# Nanobody mutations against the oxidoreductase YusZ

The target is the oxidoreductase YusZ from Paenibacillus larvae.

Target sequence: MEVNFFGTVAVTKEVLPFMREQGRGKIVLISSISGRVGFPSLAPYAASKFALEGFAESLRHEASPLGIDIILIEPGPFQTGIWEKSISSAQDRIAHSCLKKETARLEKEIRKSAASAGNPMDVIEILLQSLRAKHPKLRYTVGKGIRPTLAAKAFFPWRSFEKIVQRMLSKD

Starting nanobody sequence: QLQLVESGGGLVQAGGSMRLSCAASGSVSTVLMGWHRQAPGKQRELVAAIYNSYKDYDDSVKGRFTISRDNTKNTVYLQMNSLKVEDTAVYYCARLVELMVLVLYWGQGTQVTVSS

In silico complex, binder last:
Amino acid sequence: MEVNFFGTVAVTKEVLPFMREQGRGKIVLISSISGRVGFPSLAPYAASKFALEGFAESLRHEASPLGIDIILIEPGPFQTGIWEKSISSAQDRIAHSCLKKETARLEKEIRKSAASAGNPMDVIEILLQSLRAKHPKLRYTVGKGIRPTLAAKAFFPWRSFEKIVQRMLSKD
Amino acid sequence: QLQLVESGGGLVQAGGSMRLSCAASGSVSTVLMGWHRQAPGKQRELVAAIYNSYKDYDDSVKGRFTISRDNTKNTVYLQMNSLKVEDTAVYYCARLVELMVLVLYWGQGTQVTVSS
Repeated sequence: MEVNFFGTVAVTKEVLPFMREQGRGKIVLISSISGRVGFPSLAPYAASKFALEGFAESLRHEASPLGIDIILIEPGPFQTGIWEKSISSAQDRIAHSCLKKETARLEKEIRKSAASAGNPMDVIEILLQSLRAKHPKLRYTVGKGIRPTLAAKAFFPWRSFEKIVQRMLSKD
Repeated sequence: QLQLVESGGGLVQAGGSMRLSCAASGSVSTVLMGWHRQAPGKQRELVAAIYNSYKDYDDSVKGRFTISRDNTKNTVYLQMNSLKVEDTAVYYCARLVELMVLVLYWGQGTQVTVSS
């Protein structure tokens, strides 16, 4: 489990008593599509983001009756740059991995996103949408292809979804 | 401690103008700052936000309100023109605090009352 997850839990626990006393608050957690779907060569990163998803979901049941909104922002794996430095670490680990073709294609997409994206405004726009909502959703996704991927995971049995993921990573 | 202190509220006639100020205890230059308002019996709503050079406004105030900041004074402003009775509310300065999580933090608020 990465230091960022435990640090996130610690900070959240520090601010909750204050928000409880006030009867209001908004806490926004930066997760990832990798907190919903495991991809090859991202196992430690995905594990920390899955833990964050579970933490947020559980906490929201406790926080909402107190007037505290718990919100997850879920960028694609290549759009977390301004909010998450650990994706750079994941890029480095992928570069040193022994898992060849699938890893290389994922690395190419990460490099392409880093080189062309870095548009923090997509995340800022979704963040503002979540802050503007009277009854914010638990989860706000950012990026193309994210929602179809999540829908596929929810709708299909694992073996079918596994093949879909393998096809996505094998494309030329 | 993080502090946000709003000022500049008061009574104003419809059609008038008012400028709200928010003095922050820390830098306002690289964080999301904003103004929320809460009318009696209503939920608090985001009115305007600023991040770097990007500014965003609720549709109900677009063209009438302008958010700005002075980084040297750690102060955020809300210029409110062409005020309407429905703009009557407590206005809160807000800061998105970036620790390991993003936490929305509000000041104590300043009352704005628009009379017809």

Every structure here, and every gain, loss or tie, is computed rather than measured.

## Y54F/D56F/V103Q

Q: Does Y54F/D56F/V103Q leave binding intact?

A: No, predicted binding is badly impaired, so the starting design remains the baseline. The variant cannot be placed reliably on the target. Phe56 cannot keep Asp56's salt bridge to target Arg132, Phe54 lacks tyrosine's hydroxyl, and polar Gln103 replaces a valine lying against target Met19. Any of these could contribute.

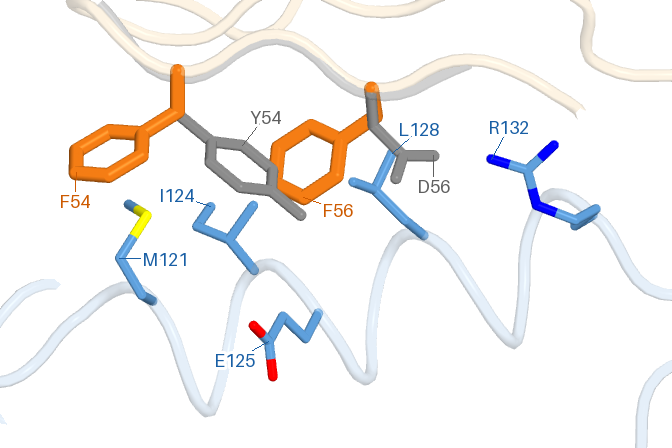
Y54F/D56F overlaid on the baseline pose, with old side chains gray, new ones orange, and target residues including Met121, Leu128 and Arg132 blue. In every panel, a dashed line is a polar contact in that particular model; the text counts only contacts that most of the models share.

## D58W/L96W

Q: Would D58W/L96W make the binder better?

A: Probably not; it looks far worse, with no dependable binding pose. In the baseline, Asp58 pairs with target Arg132 and Leu96 rests on target Leu127. Tryptophan removes the charge at one site and may be too bulky at either.

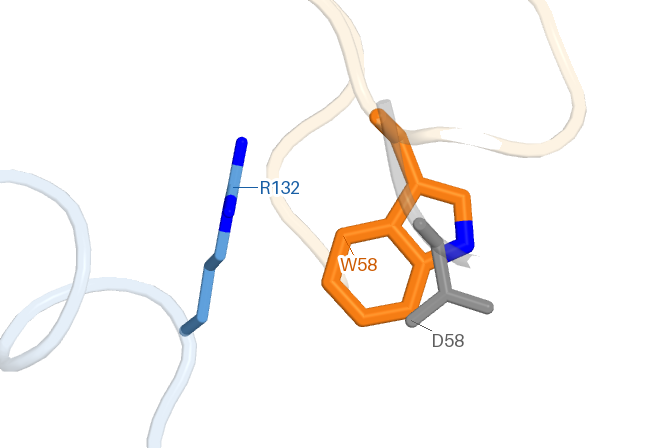
D58W beside target Arg132.

## L32V/V103Y

Q: What does L32V/V103Y do to target engagement?

A: Probably little, and the baseline stays. Leu32 covers target Leu127 and Leu128, while the shorter valine only grazes Leu128. Tyr103 reaches beyond target Met19 to Val15 and Ile27, so gain and loss may cancel. Binder Asp58 also loses its salt bridge, suggesting that this pairing is dispensable here.

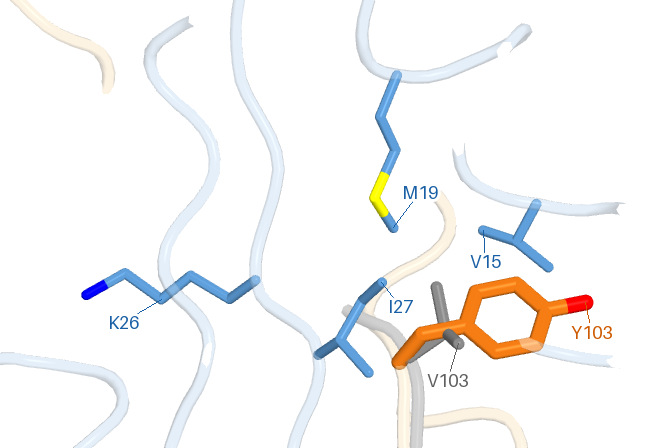
V103Y with target Val15, Met19 and Ile27.

## S29F/M100G/V101P

Q: Would S29F/M100G/V101P count as affinity-maturing?

A: Yes, predicted affinity rises greatly, and this becomes the baseline. Gly100 gives up methionine's contacts with target Asn4, Gly7 and Val11, merely brushing Thr8. Pro101 keeps target Thr8 and trades Ile27 and Leu29 for Val11. Binder position 29 has no lasting contact before or after. These contacts do not explain the gain, though glycine and proline may favor a turn that suits CDR3.

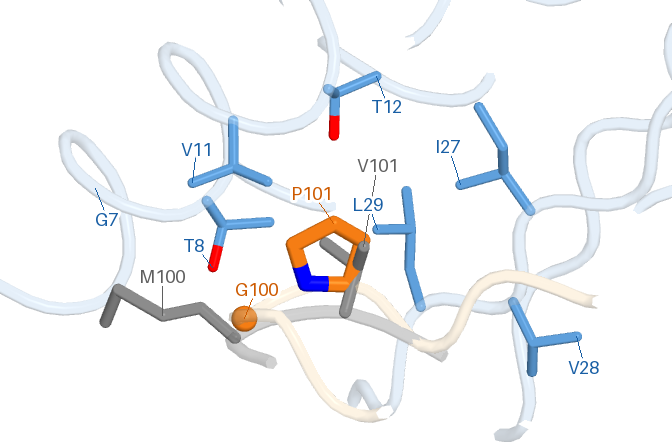
M100G/V101P near target Thr8, Val11, Ile27 and Leu29.

## Y51K/Y54H/L102A

Q: Can I order Y51K/Y54H/L102A without worrying about losing binding?

A: No, binding is expected to drop sharply. Ala102 keeps the backbone hydrogen bond to target Val28 but loses leucine's reach to Ile30 and Trp83. Lys51 loses target Met121, and His54 loses target Leu128. The bonds from binder Leu46 and Asp58 to target Arg132 also disappear. Thinner hydrophobic coverage is a plausible cause.

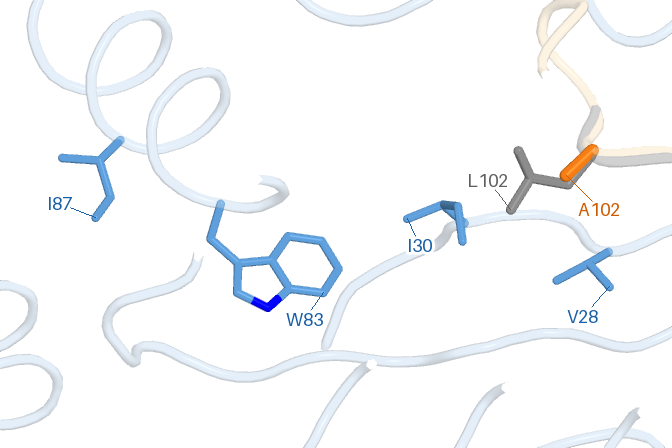
L102A with target Val28, Ile30 and Trp83.

## D56A/P101I/V103I

Q: Will the target be bound less tightly after D56A/P101I/V103I?

A: Yes, far less tightly by prediction, and no trustworthy pose emerges. Ala56 cannot form the salt bridge to target Arg132, Ile101 removes the proline ring beside target Thr8 and Val11, and Ile103 enlarges the side chain facing target Met19. Lost charge or altered loop shape could be responsible.

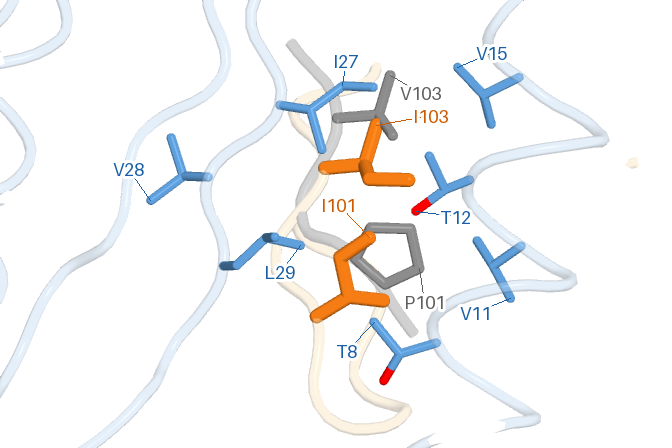
P101I/V103I near target Thr8, Val11 and Val15.

## L32Y/A49I/Y51M

Q: Does L32Y/A49I/Y51M leave binding intact?

A: No, modelled binding weakens. Tyr32 meets target Leu131 instead of Leu127 and Leu128, Met51 keeps target Ile124 but loses Met121, and Ile49 touches target Leu128 as alanine does. Binder Leu46 and Asp58 lose their bonds to target Arg132, so the added bulk may shift the nanobody along this helix.

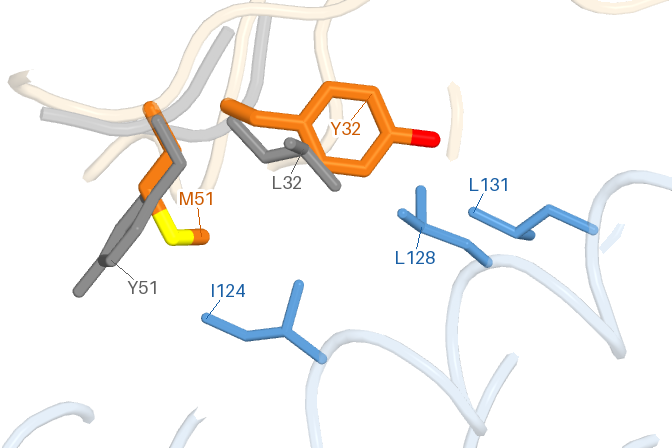
L32Y/Y51M with target Ile124, Leu128 and Leu131, the baseline overlaid on the variant's pose.

## A49V/P101A/L102I

Q: Would A49V/P101A/L102I make the binder better?

A: Probably not; it looks much worse, and its placement is uncertain. Val49 adds bulk where alanine meets target Leu128, and Ala101 loosens the backbone beside target Thr8 and Val11. Ile102 branches earlier than leucine and may fit less well among target Val28, Ile30 and Trp83.

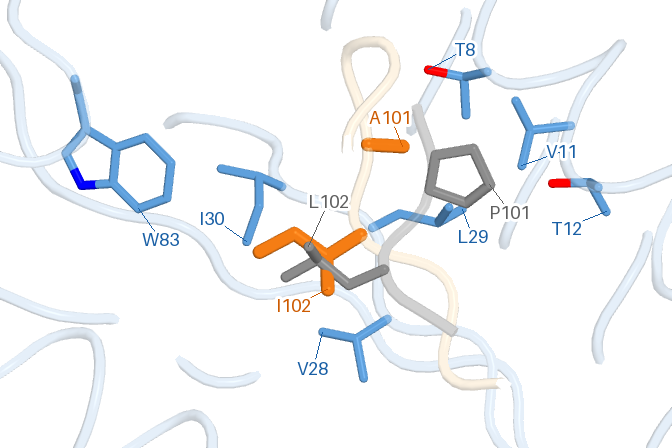
P101A/L102I near target Thr8, Val11, Val28 and Trp83.

## G100H/P101I/L104E

Q: What does G100H/P101I/L104E do to target engagement?

A: Predicted engagement is far weaker, with no reliable pose to inspect. The glycine and proline near target Thr8 are both gone, which may reshape CDR3. Leu104 lies against target Lys26 and bonds to its backbone. Glutamate could in principle pair with that lysine, but it does not rescue this combination.

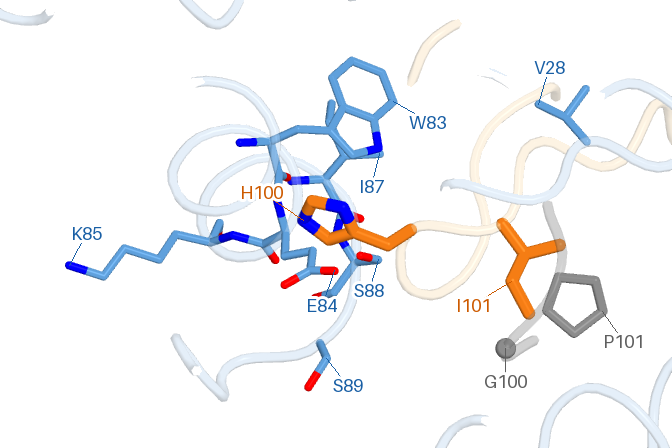
G100H/P101I overlaid on the baseline pose, with target Val28, Trp83 and Ile87.

## M33S/S53D

Q: Would M33S/S53D count as affinity-maturing?

A: Yes, computed affinity improves, and the variant becomes the baseline. Neither position holds a steady contact before or after, so the effect may be indirect, perhaps through repositioning of CDR1. Binder Phe29 now reaches target Ile87 and Ala90, and binder Val31 meets target Trp83. Meanwhile, binder Leu32, Tyr54 and Val103 let go of target Leu127, Ile124 and Met19, respectively.

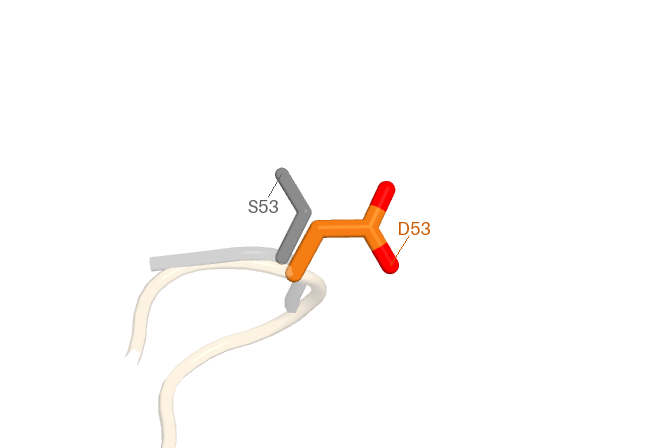
S53D, with no target residue near enough to draw.

## Y51L/Y54L/D56G

Q: Can I order Y51L/Y54L/D56G without worrying about losing binding?

A: No, predicted binding falls steeply, and no convincing pose remains. In the baseline, Tyr51 covers target Pro120, Met121 and Ile124, and Tyr54 also touches that methionine. Leucines may substitute poorly for these flat rings, while Gly56 has no side chain to reach target Leu128 or Arg132.

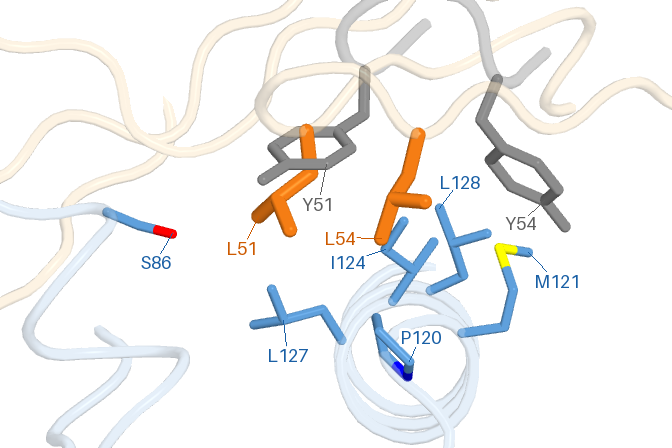
Y51L/Y54L near target Pro120, Met121 and Ile124.

## L32I/D53S/E98Q

Q: Will the target be bound less tightly after L32I/D53S/E98Q?

A: No, it is predicted to be bound more tightly, making this the baseline. Ile32 adds target Leu127 to leucine's contacts with Ile124 and Leu128, possibly fitting that hydrophobic face better. Neutral Gln98 meets target Gln91, whereas glutamate meets Ile87. Binder Tyr54, Leu96 and Leu102 gain target Leu128, Leu131 and Trp83, respectively, while binder Val31 leaves that tryptophan. The restored Ser53 has no steady contact, and the aspartate appears unnecessary.

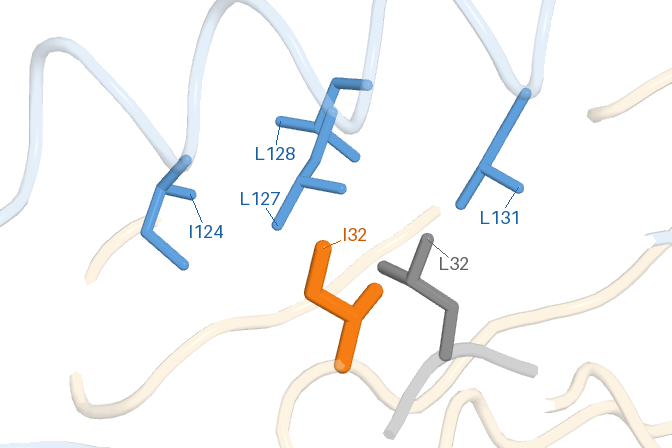
L32I with target Ile124, Leu127 and Leu128.

## V28R/L96W/Y105I

Q: Does V28R/L96W/Y105I leave binding intact?

A: No, modelled binding suffers greatly. Trp96 keeps target Leu127 and Leu131 and adds target Lys26 and Val28, but binder Arg44 and Tyr54 lose packing and binder Leu46 loses its hydrogen bond to target Arg132. The large ring may wedge the surfaces apart. Arg28 and Ile105 also forfeit faint contacts with target Glu107 and Val15, respectively.

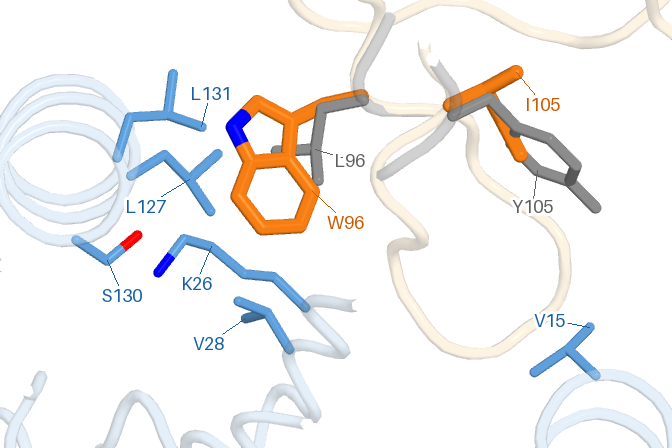
L96W/Y105I near target Val15, Lys26, Leu127 and Leu131.

## T30V/Y51F

Q: Would T30V/Y51F make the binder better?

A: Probably not; it looks unchanged, and the baseline stays. Val30 retains the hydrogen bond to target Arg111, which uses the binder's backbone. Phe51 covers target Pro120, Met121 and Ile124 just as tyrosine does, suggesting that neither lost hydroxyl matters much.

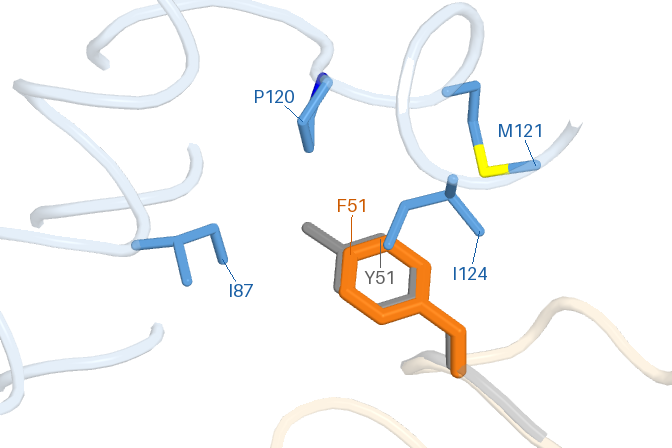
Y51F with target Pro120, Met121 and Ile124.

## S27Y/L96I/L99F

Q: What does S27Y/L96I/L99F do to target engagement?

A: Engagement is expected to weaken, so these mutations are not kept. Ile96 retains target Leu131 but loses Leu127, and Tyr27 loses serine's light contact with target Ile94 and Thr103. Phe99, like leucine, rests on target Val11. The lost packing may account for the decline.

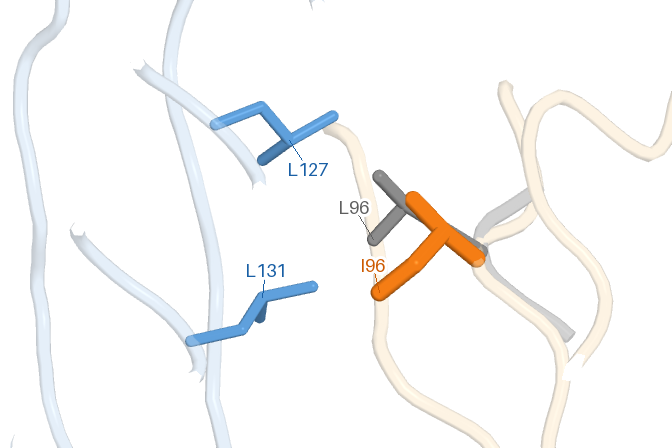
L96I beside target Leu127 and Leu131.

## S29F/L32I/M33S/E98Q/M100G/V101P

The best design overall carries these mutations and is predicted to bind far better than the start.

Final sequence: QLQLVESGGGLVQAGGSMRLSCAASGSVFTVISGWHRQAPGKQRELVAAIYNSYKDYDDSVKGRFTISRDNTKNTVYLQMNSLKVEDTAVYYCARLVQLGPLVLYWGQGTQVTVSS

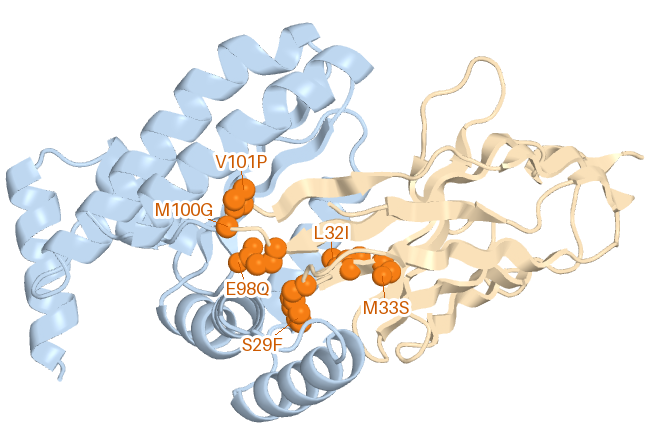
The whole final complex, with the target pale blue, the binder pale orange and side chains that differ from the start as orange spheres.

## What YusZ wants from a binder

The predictions favor hydrophobic coverage of the target helix from Met121 to Arg132. On the binder, that means aromatic rings at 51 and 54, isoleucine at 32 and leucine at 96. Target Arg132 takes salt bridges from binder Asp56 and Asp58, the latter apparently dispensable, and a hydrogen bond from the binder's Leu46 backbone.

In CDR3, they favor Gly100 and Pro101, with leucines at 102 and 104 whose backbones pair with the target strand at Val28 and Lys26. In CDR1, with Ser33 present, Phe29 lies against target Ile87, Ala90 and Ile94.

The predictions discourage tryptophan at binder position 96, removing the charge at 56, replacing Pro101 or Leu102, and giving up the ring at 51. Because every variant combines mutations, each single-position preference remains an inference.